The starting design is a nanobody directed at a bacterial EthD domain-containing protein. The structures are computed, and every outcome reflects a predicted interface rather than a measured affinity.

Target: MLKVMSLMKRKEGMSYDEFRNWALNEHPPLAEKLPGLRGYRMNVPVAENPDSPYDAISEMWFDDEAGRLAAFGTDAGKAAGADAAGHASSRFHFMAEEKVVIG

Starting design: QVQLVETGGGLVQPGGSLRLSCTASGFYFSSYYMNWVRQAPGKGLEWLSRIDLDGYDIKYADSVKGRFTISRDNAKNTLYLQMNSLQPDDTAVYFCARSHDGLSSVTLNFASWGQGTQVTVSS

Here is the predicted structure of the unmutated complex.
Amino acid sequence: MLKVMSLMKRKEGMSYDEFRNWALNEHPPLAEKLPGLRGYRMNVPVAENPDSPYDAISEMWFDDEAGRLAAFGTDAGKAAGADAAGHASSRFHFMAEEKVVIG
Amino acid sequence: QVQLVETGGGLVQPGGSLRLSCTASGFYFSSYYMNWVRQAPGKGLEWLSRIDLDGYDIKYADSVKGRFTISRDNAKNTLYLQMNSLQPDDTAVYFCARSHDGLSSVTLNFASWGQGTQVTVSS
């Protein structure tokens, strides 16, 4: 199981509230259509912090990297990728091995 | 170990075209912004273009806009630069570089660089 954390900073000129609404309400209906997506969570800061390097962190689970790349190559994946690129000035994918210590 | 290897340089006539490739290994290629940078003889580094993680947010320097096209193939761990309408002042060593965000293009302070490929535009 591959966990991917996508760390995003909002585009310059976009308000925190606009980005938060996008991250929680507008993006997930597109991204949940990804084939092979085993889990999906979106995280935003509890309050606006202008000094934070990130304004959202998504969590996605796939079987492996090949499956993830294939998912983002589909029409659904292209739509989700383009949507994220259109709202973020910075993105990074942290490819994680997850250990659940307390579940 | 992180490696970036540029290929596809060569000698072309003015008005000609070249396609550069950059093959990446030792890291998750799809996690990073990728950039093309060049260094002309006796000059400093010039940032040319960047492309985001999946190829949708692309930026170009004014000097190459409309002539150069950046692209990537994440399944092949490869970055491309299609260069059309080449002019003598495009003569340079061309480098690919990875970055964590779109702002690193301004500082040219990339953690990982290739060794470069020579492009020479001459009659």

Numbering runs sequentially along each chain, without an antibody scheme. In CDR1, Ser31 and Tyr33 hydrogen-bond to the backbone of a target strand spanning Ser89 to His93, and Tyr32 rests on that strand's Phe92. Tyr28 lies against target Glu65 and Met95, while Ser30 hydrogen-bonds to target Glu65 and Arg68. In CDR2, Leu53 covers the strand, Asp52 and Asp54 form salt bridges with target Arg91, and Tyr56 meets a neighbouring helix.

## Mutant 1

D54R is predicted to be strongly deleterious. The change replaces a salt-bridge partner of target Arg91 with another positive charge, which probably repels it, and no reliable pose remains.

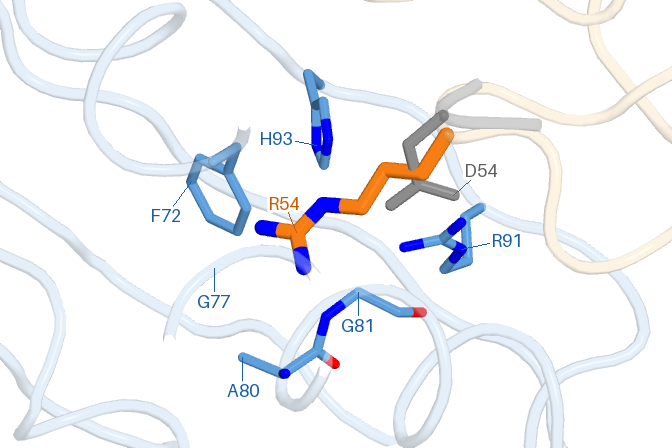
D54R overlaid on the parent pose near target Arg91 and His93, with the old side chain gray, the new one orange and target residues blue. In every panel, a dashed line is a polar contact in that particular model; the description keeps to bonds found in a majority of the models.

## Mutant 2

Y32L/Y33F is predicted to bind worse. It removes the aromatic ring lying on target Phe92 and the hydroxyl that reaches the backbone of target Ser89 and Arg91. The mutant's placement is uncertain, and either loss could be responsible.

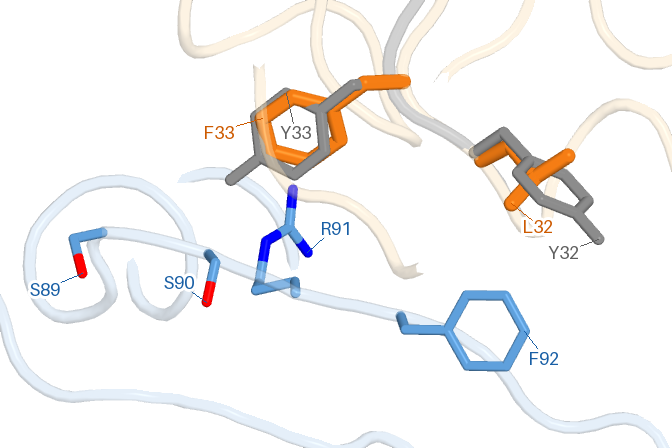
Y32L/Y33F beside target Ser89 to Phe92.

## Mutant 3

S30W/S99A is predicted to be beneficial and becomes the parent sequence. Trp30 trades serine's hydrogen bonds for packing against target Val4, Arg68, Phe72, His93 and Met95, and framework Ala75 now meets target Leu69. Position 99 in CDR3 makes no consistent contact before or after. Covering this largely nonpolar patch is thus the likelier cause, though neither change is tested alone.

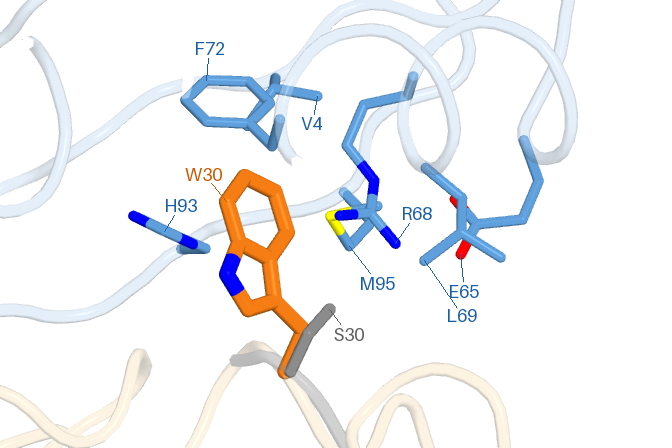
S30W among target Val4, Arg68, Phe72, His93 and Met95.

## Mutant 4

W30H/Y32V is predicted to be neutral and is not kept. His30 hydrogen-bonds to target Arg68 and touches Leu69, Phe72 and His93, while Val32 still reaches target Phe92. The new contacts may offset the loss of tryptophan's breadth and of binder Ser31's bond to the strand.

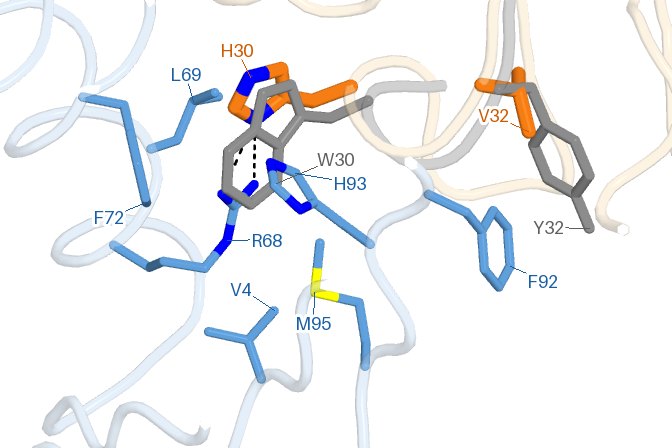
W30H/Y32V with target Arg68, Leu69, Phe72, Phe92 and His93.

## Mutant 5

Y28Q/S31F is far less likely to bind, by the model. In the parent sequence, Tyr28 lies on target Met95 and Ser31 bonds to the backbone of target His93. Phenylalanine cannot make that bond and may crowd the strand, but no dependable pose is available to separate the two effects.

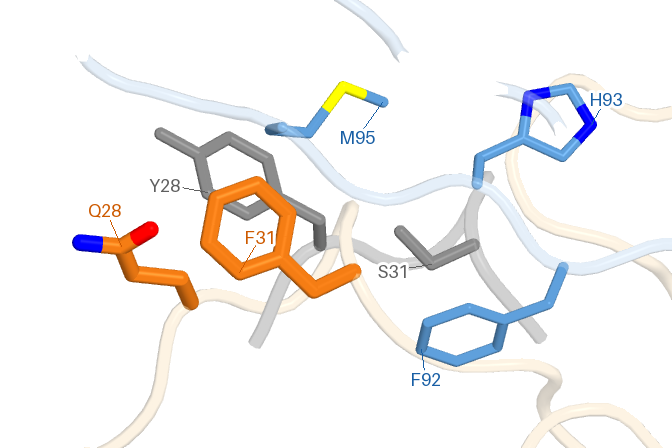
Y28Q/S31F near target Phe92, His93 and Met95.

## Mutant 6

With Y33D, the modelled interaction gets much weaker. Tyr33 lies against target Arg91 and bonds to its backbone. Aspartate, despite its complementary charge, is probably too short to do the same, and the model finds no convincing arrangement.

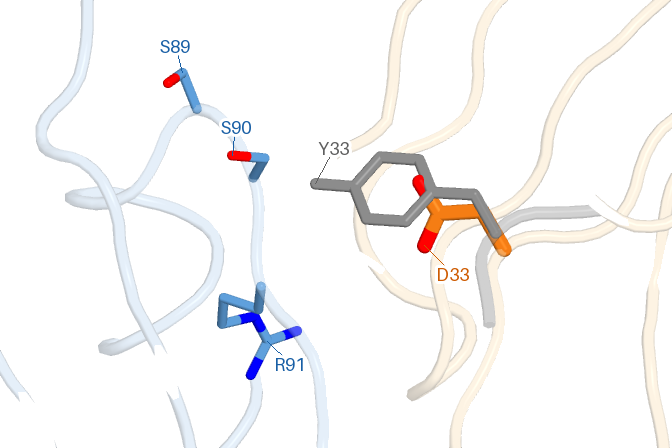
Y33D beside target Ser89, Ser90 and Arg91.

## Mutant 7

The predicted effect of D101F is neutral, so the parent sequence stands. Asp101 in CDR3 only grazes target Tyr54 and Phe92, whereas phenylalanine packs against both. Binder Tyr33 and Ser104 also gain contact with target Ser90, and Ser104 bonds to the backbone of target Ser89. These additions bring no evident advantage.

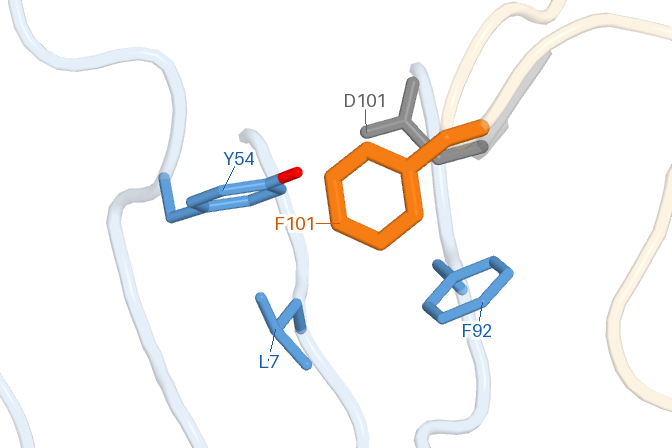
D101F with target Leu7, Tyr54 and Phe92.

## Mutant 8

Y32H/L53D is predicted to bind much worse. Both original side chains rest on target Phe92, with Leu53 also covering Arg91 and His93 of the strand. The mutant has no well-defined pose, plausibly because burying polar or charged groups against a phenyl ring is costly.

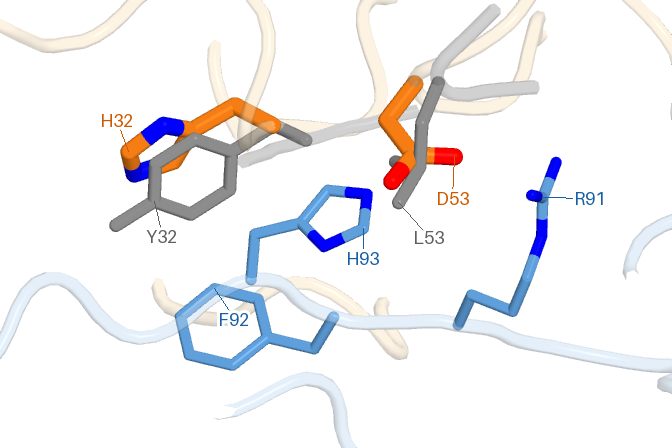
Y32H/L53D near target Arg91, Phe92 and His93.

## Mutant 9

Y56F leaves the modelled interaction about as strong and is not carried forward. The hydrogen bond to the backbone of target Lys78 disappears, but the ring stays on the helix at Lys78, Gly81 and Ala82. The hydroxyl therefore seems dispensable.

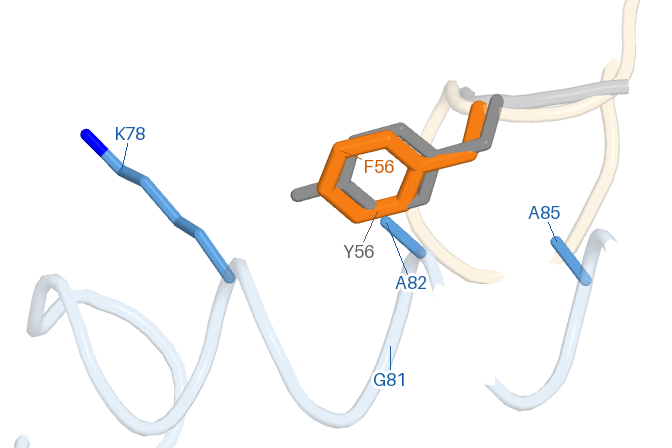
Y56F beside target Lys78, Gly81, Ala82 and Ala85.

## Mutant 10

For S31P/Y32I, the predicted effect is strongly negative. Proline lacks the hydroxyl that suits the backbone of target His93 and may distort CDR1, while isoleucine replaces the ring on target Phe92. The model cannot place this mutant with confidence.

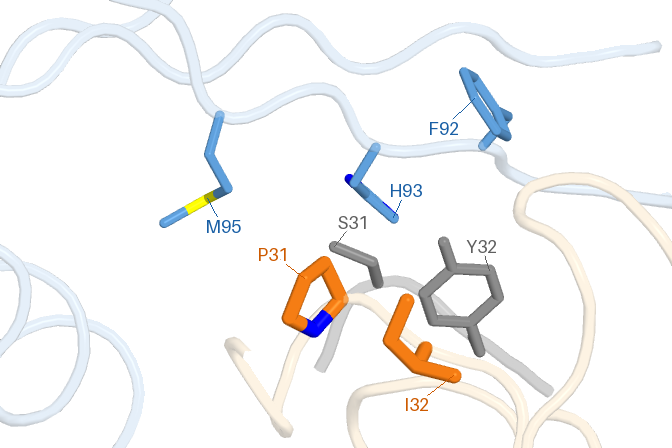
S31P/Y32I with target Phe92, His93 and Met95.

## Mutant 11

D101P is predicted to bind better and joins the parent sequence. Pro101 settles against target Phe92, which aspartate only brushed, and binder Tyr33 and Ser104 gain the same strand contacts as with D101F. Since that change is neutral, these contacts alone do not explain the result. Proline may hold CDR3 in a suitable shape.

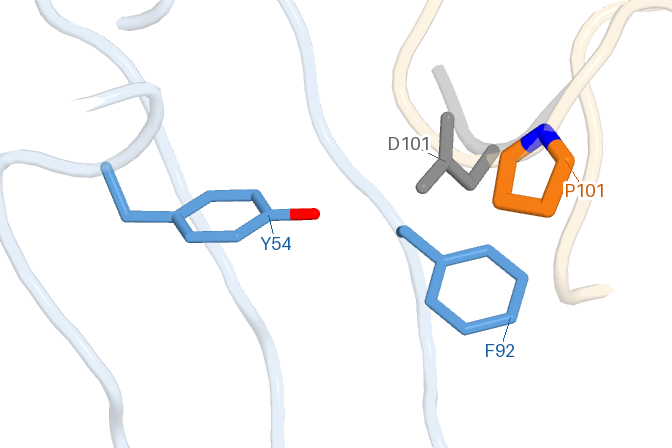
D101P near target Tyr54 and Phe92.

## Mutant 12

S31V is predicted to be highly deleterious. Valine touches target His93 and Met95 but loses the backbone hydrogen bond. Its neighbours rearrange too: Trp30, Tyr32 and Tyr33 lose target Phe72, Phe92 and Ser90, respectively. This suggests that the small, polar serine seats much of CDR1.

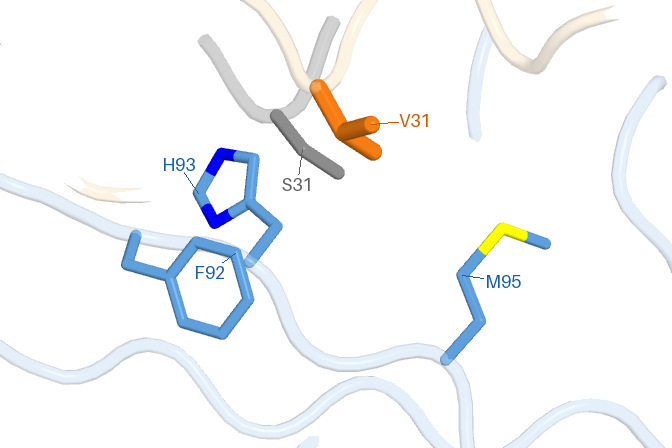
S31V beside target Phe92, His93 and Met95.

## Mutant 13

W30Y is less likely to bind, by the model. Tyrosine keeps contact with target Arg68 and His93 and adds a hydrogen bond to the latter, but gives up Val4, Phe72 and Met95. The new bond apparently does not repay the lost nonpolar packing.

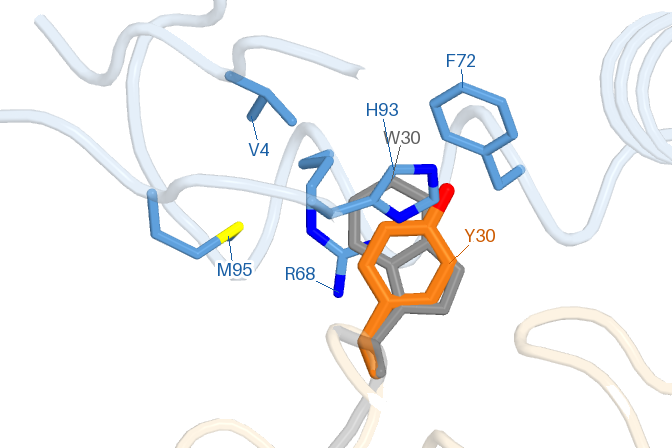
W30Y among target Val4, Arg68, Phe72, His93 and Met95.

## Mutant 14

The modelled interaction gets far weaker with W30L/S31T. Leucine offers the patch around target Phe72 less surface than tryptophan, and threonine keeps a hydroxyl but is branched like valine. Either could unsettle CDR1, and no trustworthy pose emerges.

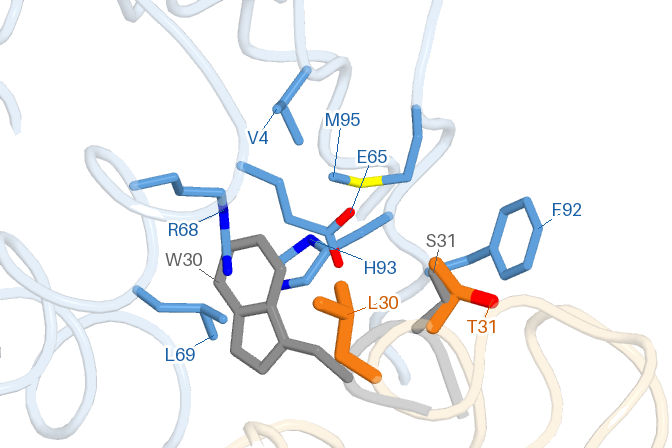
W30L/S31T near target Val4, Arg68, Phe92, His93 and Met95.

## Mutant 15

W30Y/P101T is predicted to bind far worse. Tyr30 again misses target Val4 and Phe72, and binder Ala75 leaves target Leu69, although Thr101 still touches target Phe92. The drop exceeds that of W30Y alone, suggesting that proline supplies more than contact.

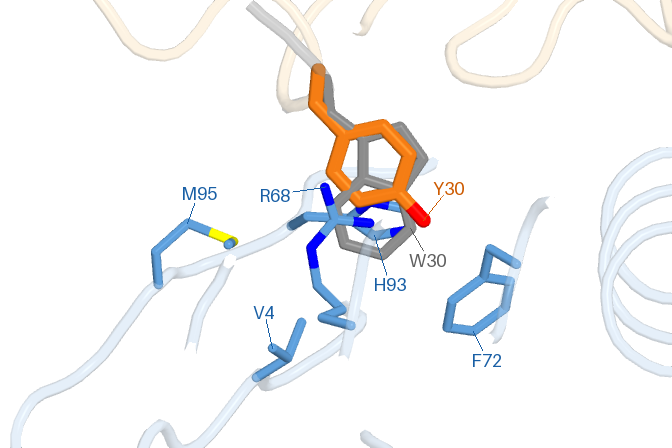
The W30Y change of this pair, with target Val4, Arg68, Phe72, His93 and Met95.

## Mutant 16

Y56F/S104G has a positive predicted effect, and both changes are kept. Phe56 stays on the helix without its bond to target Lys78. Gly104 loses serine's bond to target Ser89 and its packing on Ser90, so contacts do not account for the gain. Y56F is neutral in an earlier parent, which points tentatively to S104G or the combination.

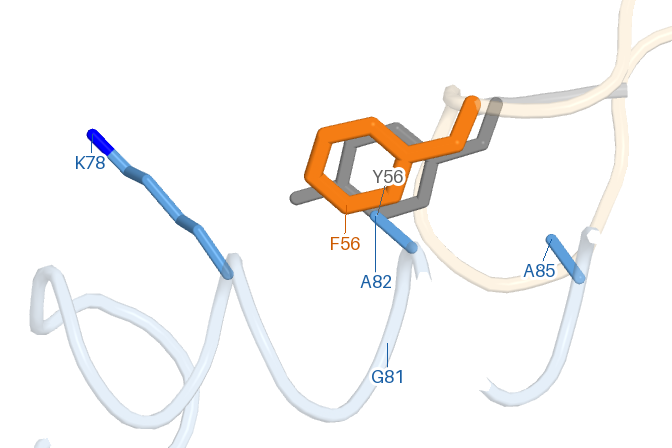
The Y56F change of this pair, with target Lys78, Gly81, Ala82 and Ala85.

## The final design and the target's preferences

The best design of the series is mutant 16, carrying S30W/Y56F/S99A/D101P/S104G. It has a confidently modelled interface and is predicted to bind far better than the start.

Final design: QVQLVETGGGLVQPGGSLRLSCTASGFYFWSYYMNWVRQAPGKGLEWLSRIDLDGFDIKYADSVKGRFTISRDNAKNTLYLQMNSLQPDDTAVYFCARAHPGLGSVTLNFASWGQGTQVTVSS

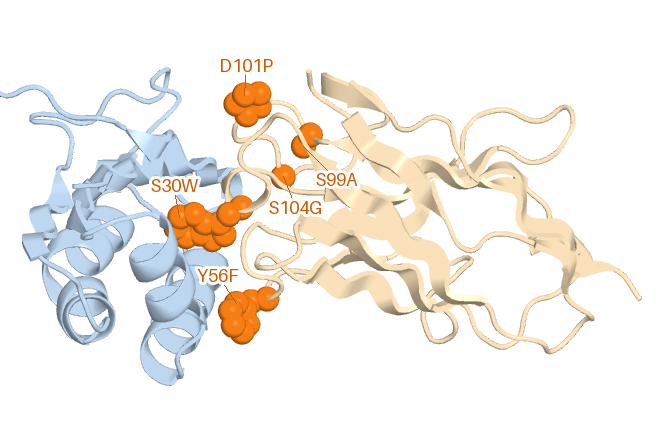
The final complex, with the target pale blue, the binder pale orange and side chains that differ from the start as orange spheres.

The predictions favor a binder built around the target strand at Arg91, Phe92 and His93. On the binder, Ser31 and Tyr33 bond to its backbone, Tyr32 and Leu53 cover its side chains, and Asp52 and Asp54 pair with its arginine. Tryptophan at position 30 suits the adjoining nonpolar patch, although histidine paired with Val32 does comparably. Position 56 accepts either phenylalanine or tyrosine against the helix. In CDR3, proline is favored at 101, as is glycine at 104 alongside Phe56.

The predictions disfavor a positive charge at binder position 54, aspartate at 33, tyrosine in place of Trp30 and, on the evidence of a paired change, aspartate at 53. They also argue for leaving Ser31 in place, since every mutant that replaces it is predicted to bind far worse.